Researcher: The target is an AraC family ligand binding domain-containing protein from Lactobacillaceae.

Target sequence: MQIQHENVQVMPGLPFKYYEHSPLTSINVAPHWHQGIELNCLTAGDTLKFVTDGKTAEYRPGDIWAVNRRSVHSASGIPNADWEEFGLIIDDDFLQAQLPESTNWQITLVGPQASKIAPTAYTDIRAHLIAIHDLLTQGATDLVRLSVLSHFL

Starting minibinder: DDDDERERIYRRILGLLAIIILQLLEENPSEEEAERLADAFGRLFGVDDEDNEELQEYLRRVLRRRRRRQ

Computed backbone of the complex, before any changes:
């Protein structure tokens, strides 16, 4: 099995790539990696199997999680589960230029364990991710254009 | 106008992203770190309180907490 490198292209005017899964299809993301930190939110569907650096996790609607820099990850979910899932990949050159302290960052505050350890931060991060999603998907002209761009790969 | 509304939406998205990044820090962020992120993502020089009220309130809470610890 070949592990793909994704060369992430951010949206014009925003320091991240945005993507969302199309409803009514299965989730099948082959193993890949990219330089930027990834943040994910699952709002509807079934149990999503997610593998990061050989470790399997199961996520359910309401869960958020992170993929740290250069971690190899893959995802699978059954068809016909009415999936609603979106994510951001933060441009790492931008992040390191503005916050050099982040170079050795390992994100641990998201995911099911983080919801028990830091429930206020977990809930706030989820709400802010959903707010970004809502802003990007509202408005037919500009936000539709942004959504089309985010579906490239 | 449509261009003004699009820029307002982008500024709000950047403010929310800055808040998320600050919340992912395991330690309380320094005032300098918070200002760098807010400037980079929320365009501090061009953002008024209404467009980024949530980011401004978060920064006030972080700065208040830091003062109490000192």
């Amino acid at each position: 099995m070949q592990i793909q490198h994704e060369n992430v292209q951010v949206m014009p005017g925003l320091p991240f790539k945005y993507y969302e899964h199309s409803p009514l299809t299965s989730i099948n993301v082959a193993p890949h990696w990219h330089q930027g930190i990834e943040l994910n939110c699952l709002t509807a569907g079934d149990t999503l199997k997610f593998v990061t650096d050989g470790k399997t996790a199961e996520y359910r609607p309401g869960d958020i999680w992170a993929v740290n820099r250069r971690s190899v990850h893959s995802a699978s979910g059954i068809p016909n589960a009415d999936w609603e899932e979106f994510g951001l990949i933060i441009d790492d050159d931008f992040l390191q230029a503005q916050l050099p302290e982040s170079t050795n960052w390992q994100i641990t505050l998201v995911g099911p364990q983080a919801s028990k350890i830091a429930p206020t931060a977990y809930t706030d991060i989820r709400a802010h991710l959903i707010a970004i999603h809502d802003l990007l998907t509202q408005g037919a002209t500009d936000l539709v254009r942004l959504s089309v761009l985010s579906h490239f790969l | 106008d449509d261009d003004d509304e699009r820029e307002r939406i982008y500024r709000r998205i950047l403010g929310l992203l800055a808040i998320i990044i600050l919340q992912l820090l395991e330690e309380n962020p320094s005032e300098e770190e918070a200002e760098r992120l807010a400037d980079a993502f929320g365009r501090l020089f061009g953002v008024d309180d209404e467009d980024n009220e949530e980011l401004q309130e978060y920064l006030r809470r972080v700065l208040r907490r830091r003062r109490r610890r000192q």

All structures and binding changes here are predictions, not measurements.

I'm worried Asp2Glu+Tyr10Gly+Glu54His might wreck binding. Should I be?

Modeller: Yes, binding is predicted to worsen, so the starting design remains the parent. In the binder's first helix, Tyr10 rests on target Leu14, which glycine cannot reach. In its third, Glu54 gives up a hydrogen bond to target His128. Either loss could matter, while position 2 has no lasting contact either way.

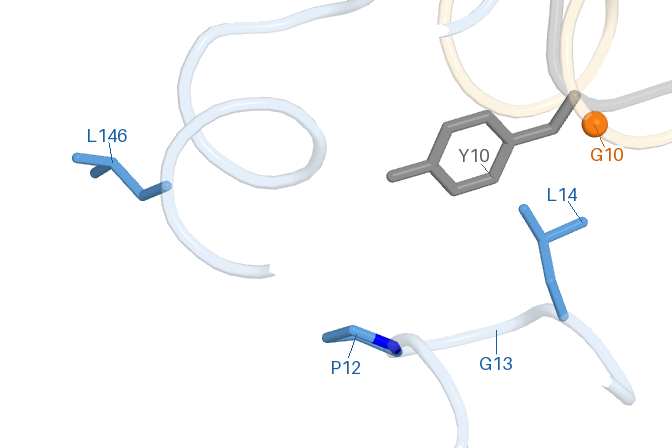
Tyr10Gly near target Pro12, Gly13 and Leu14, with the old side chain gray, the new orange and target residues blue. Throughout, dashed lines are the polar contacts of just the one model drawn; only those that persist from model to model count as bonds in the text.

Researcher: Does Leu16Ser+Leu37Gln+Phe41Trp impair binding?

Modeller: No, predicted binding is about the same, and the parent stays. In the first helix, Ser16 hydrogen-bonds to target His128 but loses leucine's contact with target Ala131. In the second, Gln37 still meets target Leu99, and the larger Trp41 reaches target Phe94. Gains and losses may cancel.

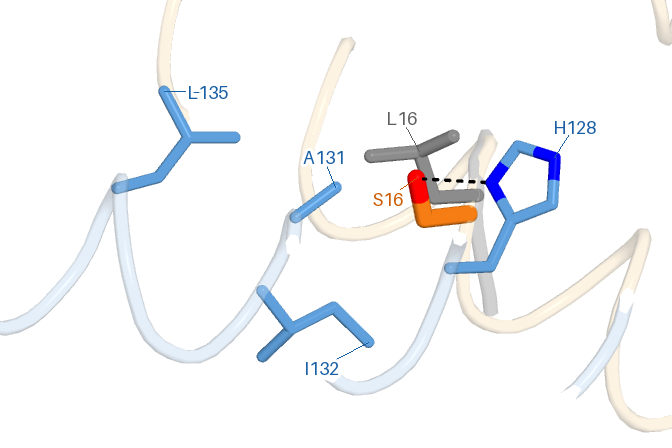
Leu16Ser beside target His128, Ala131 and Ile132.

Researcher: What's the binding verdict on Leu25Gln+Ala40Gly+Arg43Lys?

Modeller: Unfavorable: weaker predicted binding, in a different pose. The binder's first-helix Leu25 lies against target Trp105, whereas polar glutamine only grazes target Leu135. In the second helix, Gly40 loses a faint touch on target Gln98, and position 43 stays uninvolved. Losing a greasy contact and adding a helix-loosening glycine could both contribute.

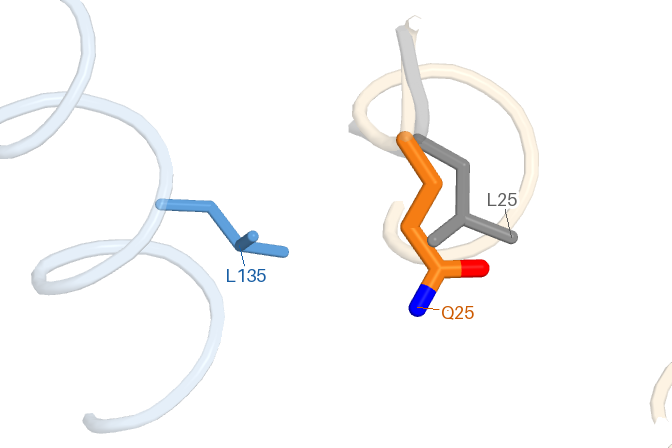
Leu25Gln with target Leu135, the old binder overlaid on the new pose.

Researcher: I need a binder at least as good as the parent. Does Leu17Glu+Ile21Phe clear that bar?

Modeller: No, it is predicted to fall far short, with no reliable placement on the target. In the parent's first helix, Leu17 contacts target Phe16 and Ile90, and Ile21 contacts target Leu95 and Trp105. That hydrophobic surface probably suits a charge poorly, and phenylalanine might crowd it.

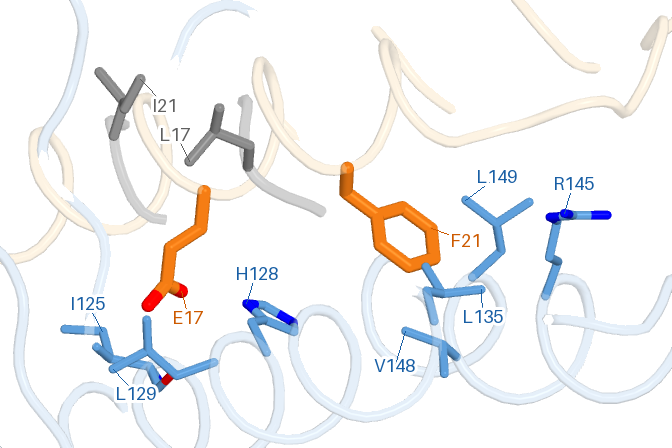
Leu17Glu+Ile21Phe with target Ile125, His128, Leu129 and Leu135.

Researcher: Should I worry that Ile19Lys+Asn28His might wreck binding?

Modeller: No, it is predicted to enhance it, and this candidate becomes the parent. Lys19 lies against target His128, as isoleucine does. At the end of the first helix, Asn28 has no steady partner, but histidine both packs against and hydrogen-bonds to target Trp105. Binder Tyr58 also gains hydrogen bonds to target Asp124 and His128, though binder Gln23 loses its bond to His128. The added contacts plausibly explain the gain.

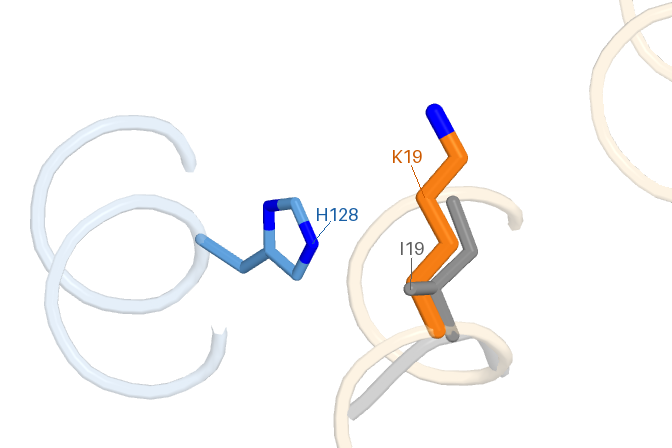
Ile19Lys beside target His128.

Researcher: Does Gln23Glu+Glu33Leu impair binding?

Modeller: No, it improves predicted binding, and both edits carry forward. In the second helix, Leu33 still touches target Glu101 but removes a pairing of negative charges. Glu23 keeps contact with target Ala121 and Ile125, yet swaps a hydrogen bond to target Asp124 for a like-charge pairing. Binder Glu27 also picks up target Ile107 and hydrogen-bonds to target Thr108. That and the relief near Glu101 may outweigh the new repulsion.

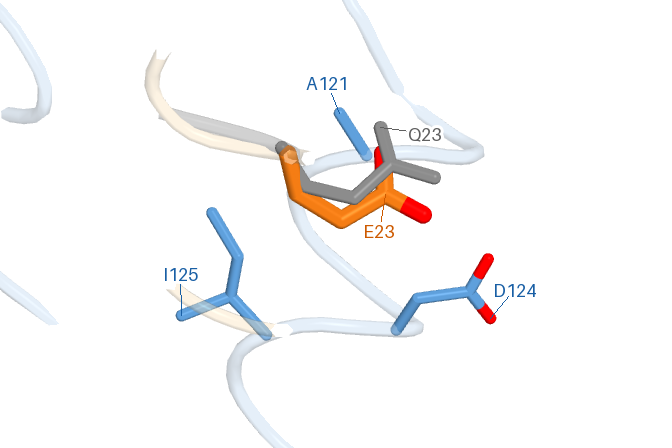
Gln23Glu among target Ala121, Asp124 and Ile125.

Researcher: What's the verdict on Leu16His+Leu25Phe?

Modeller: Unfavorable: binding is expected to weaken, so neither edit is kept. His16 retains leucine's contacts with target His128, Ala131 and Ile132 and adds a hydrogen bond to His128. Phe25 still meets target Trp105. Neither looks harmful locally, but binder Glu27 lets go of target Ile107 and Thr108, which may contribute.

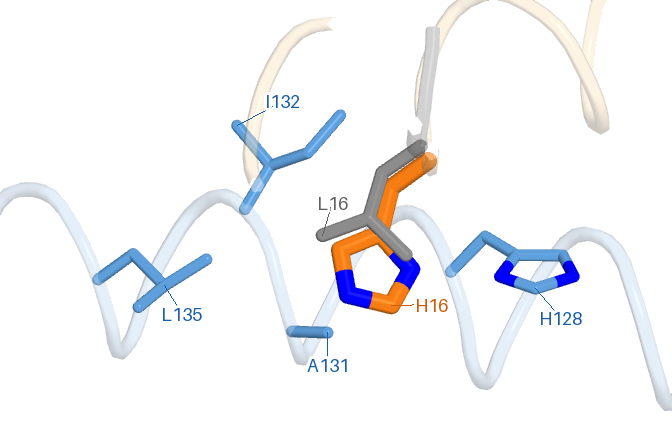
Leu16His beside target His128, Ala131 and Ile132.

Researcher: Is Arg12Lys+Leu16His+Leu63Met at least as good as the parent?

Modeller: No, it falls short in the predictions. In the first helix, Lys12 keeps arginine's contact with target Leu135, and His16 again bonds to target His128. Third-helix position 63 has no regular partner before or after. Binder Glu27 loses the same contacts again, though the responsible edit is unclear.

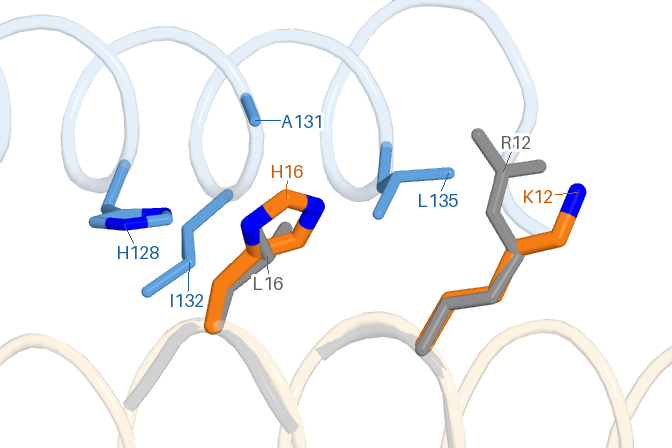
Leu16His and Arg12Lys along target His128, Ala131, Ile132 and Leu135.

Researcher: I'm worried Arg6Tyr+Leu25Arg might wreck binding. Should I be?

Modeller: Yes, binding is predicted to worsen sharply, and the pose shifts. Early in the first helix, Tyr6 trades target Leu143 and Val144 for Leu146. Arg25 still meets target Trp105 but brings a charge to a hydrophobic spot. Binder Ile13 loses target Leu14, and binder Glu27 loses target Ile107, so the disturbance spans much of the helix.

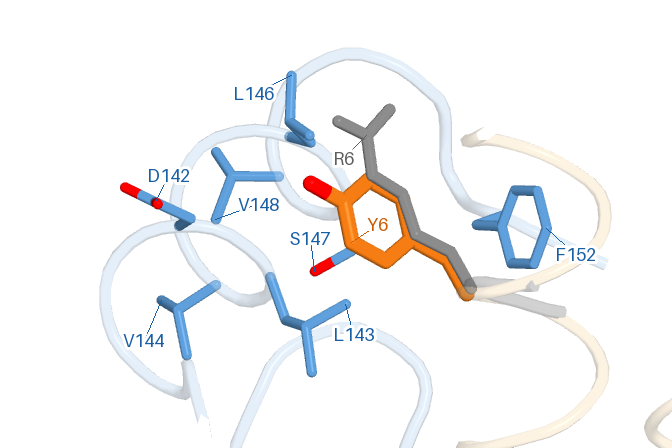
Arg6Tyr near target Leu143, Val144 and Leu146.

Researcher: Does Tyr10Asn+Arg36Asn impair binding?

Modeller: Yes, predicted binding is impaired, so the parent stands. Binder Tyr10 spreads across target Gly13, Leu14, Val144 and Val148, while the smaller asparagine keeps only Leu14. In the second helix, neutral Asn36 forfeits arginine's salt bridge with target Glu101. Both losses are plausible causes.

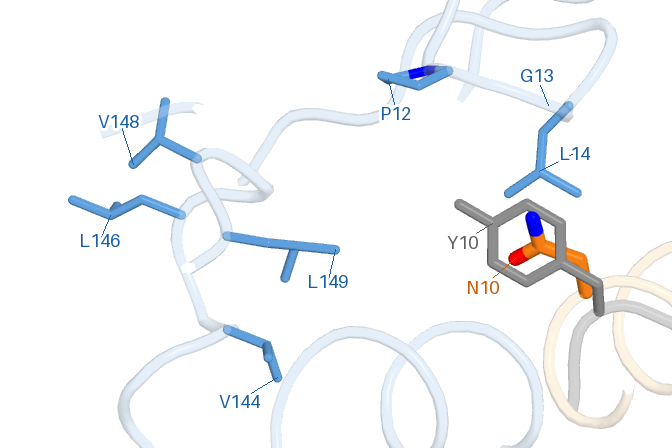
Tyr10Asn among target Gly13, Leu14, Val144 and Val148.

Researcher: What's the binding verdict on Leu16His+Glu23Asn+Leu33Met?

Modeller: Unfavorable: weaker computed binding. His16 makes its bond to target His128, Asn23 removes the like charge beside target Asp124, and Met33 adds target Leu99 to its Glu101 contact. These all look helpful, so the contacts don't explain the decline.

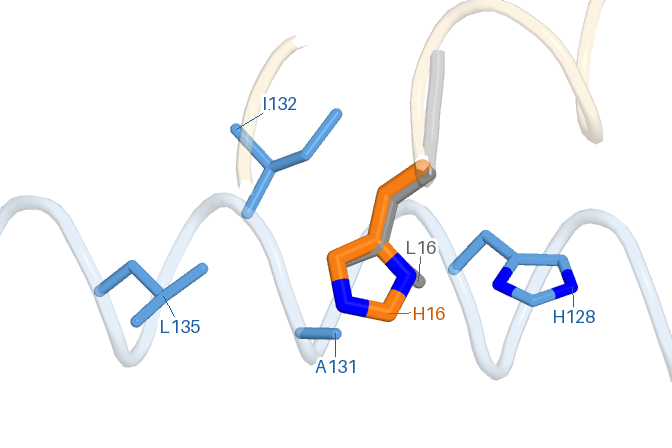
Leu16His with target His128, Ala131, Ile132 and Leu135.

Researcher: I need to match the parent at least. Does Arg12Lys+Leu33Met clear that bar?

Modeller: No, it is predicted to miss by a wide margin. Lys12 only brushes target Leu135, where arginine sits firmly, while Met33 keeps target Glu101 and adds Trp105. Such modest changes hardly account for so large a drop.

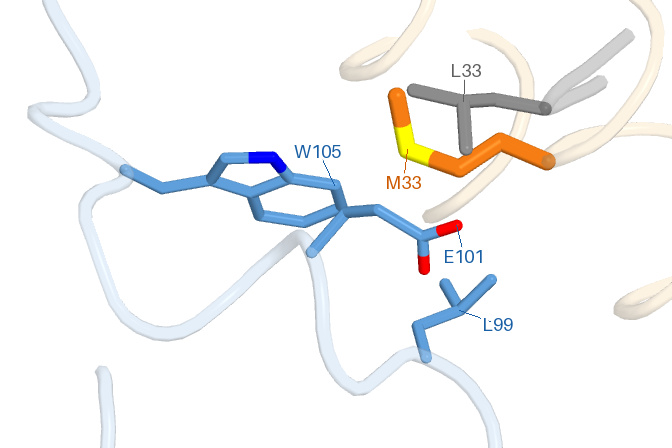
Leu33Met near target Leu99, Glu101 and Trp105.

Researcher: Might Leu16His+Glu26Val+Pro29Leu wreck binding?

Modeller: No, the predictions say it should enhance it, making this the new parent. His16 bonds to target His128 as before, and first-helix Val26 gives up glutamate's contact with target Ala121. In the following loop, Pro29 has no stable partner, but leucine reaches target Leu99 and Trp105. Since His16 also appears in weaker candidates, this added hydrophobic packing is a tempting explanation, though it isn't isolated.

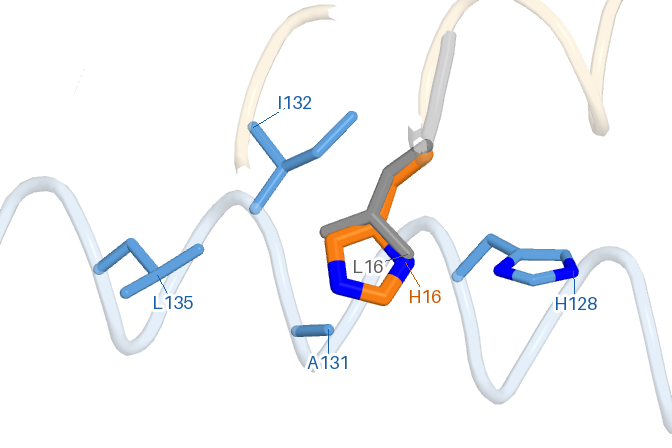
Leu16His against target His128, Ala131 and Ile132.

Researcher: Does Arg6Leu+Tyr10Ala+His28Gln impair binding?

Modeller: Yes, modelled binding suffers, and the edits are dropped. Leu6 moves from target Leu143 to Thr141, and Gln28 preserves histidine's contact with target Trp105 and bond to the target's Gln106 backbone. The clearest loss is at binder position 10: alanine replaces neither tyrosine's packing on target Gly13, Leu14 and Leu143 nor its bond to the target's Pro12 backbone.

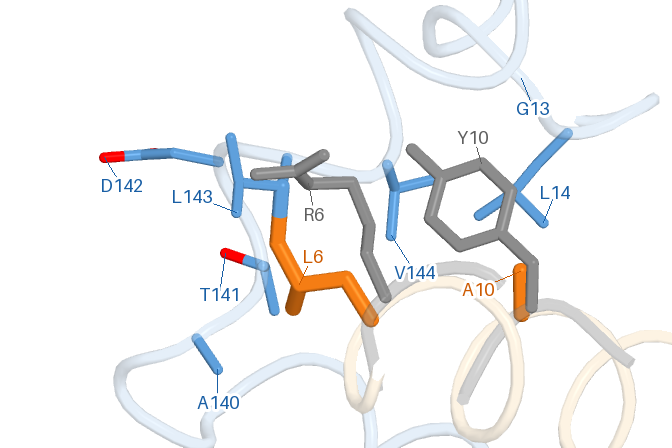
Arg6Leu+Tyr10Ala near target Gly13, Leu14, Thr141 and Leu143.

Researcher: What's the verdict on Ile13Val+Ala40Gly?

Modeller: Indifferent: no real predicted change, so the parent stays. First-helix Val13 is smaller but still branched and hydrophobic, and keeps target Phe16, Ile132, Leu135 and Leu136. Position 40 only skims target Gln98 either way, so there is probably little to lose.

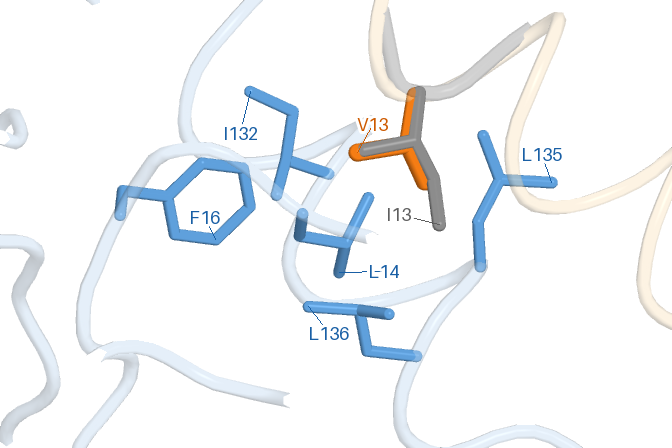
Ile13Val among target Phe16, Ile132, Leu135 and Leu136.

Researcher: I need a binder at least as good as the parent. Does Tyr10Arg+Ile21Leu+Leu25Phe clear that bar?

Modeller: Yes, it roughly matches it in the predictions, without replacing it. Of tyrosine's partners, Arg10 keeps only target Gly13, and Leu21 loosens its hold on target Ile90. Phe25, however, keeps target Trp105 and Ile107 and adds target Ile37, Leu95 and Leu99, which may compensate.

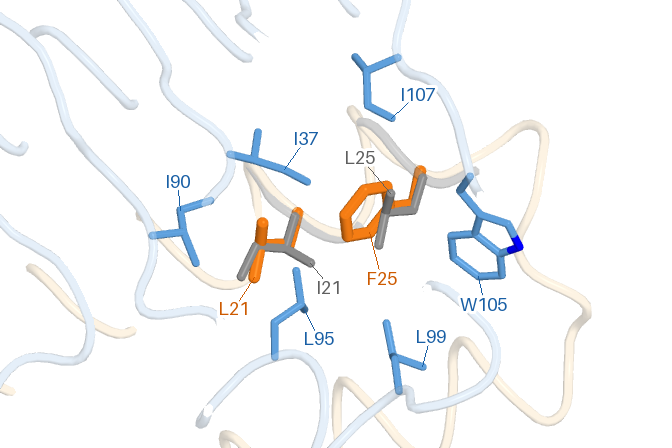
Leu25Phe and Ile21Leu with target Ile37, Ile90, Leu95, Leu99, Trp105 and Ile107.

Researcher: Which design is best overall?

Modeller: The one carrying Leu16His+Ile19Lys+Gln23Glu+Glu26Val+Asn28His+Pro29Leu+Glu33Leu. It is predicted to bind far better than the start, with a confidently modelled interface.

Final sequence: DDDDERERIYRRILGHLAKIILELLVEHLSEELAERLADAFGRLFGVDDEDNEELQEYLRRVLRRRRRRQ

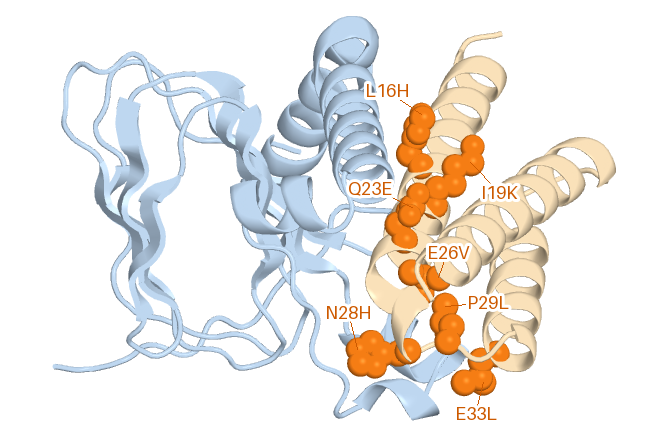
The final complex, with the target pale blue, the binder pale orange and side chains that differ from the start as orange spheres.

Researcher: What does this target want from a binder?

Modeller: The predictions favor a hydrophobic face on the binder's first helix, at positions 13, 17, 20, 21, 24 and 25, covering target Phe16, Ile90, Trp105, Ile107, Ile125, Leu129 and Ile132. They also favor binder His28 and Leu29 around target Trp105, and leucine at 33 with arginine at 36 facing target Glu101. Binder position 10 seems to want a large side chain, preferably tyrosine, and position 12 arginine. Binder position 16 accepts leucine or a hydrogen-bonding partner for target His128.

They discourage charge at binder position 17, polar or charged residues at 25, and small ones at 10. Every edit comes with others, so these preferences remain inferences.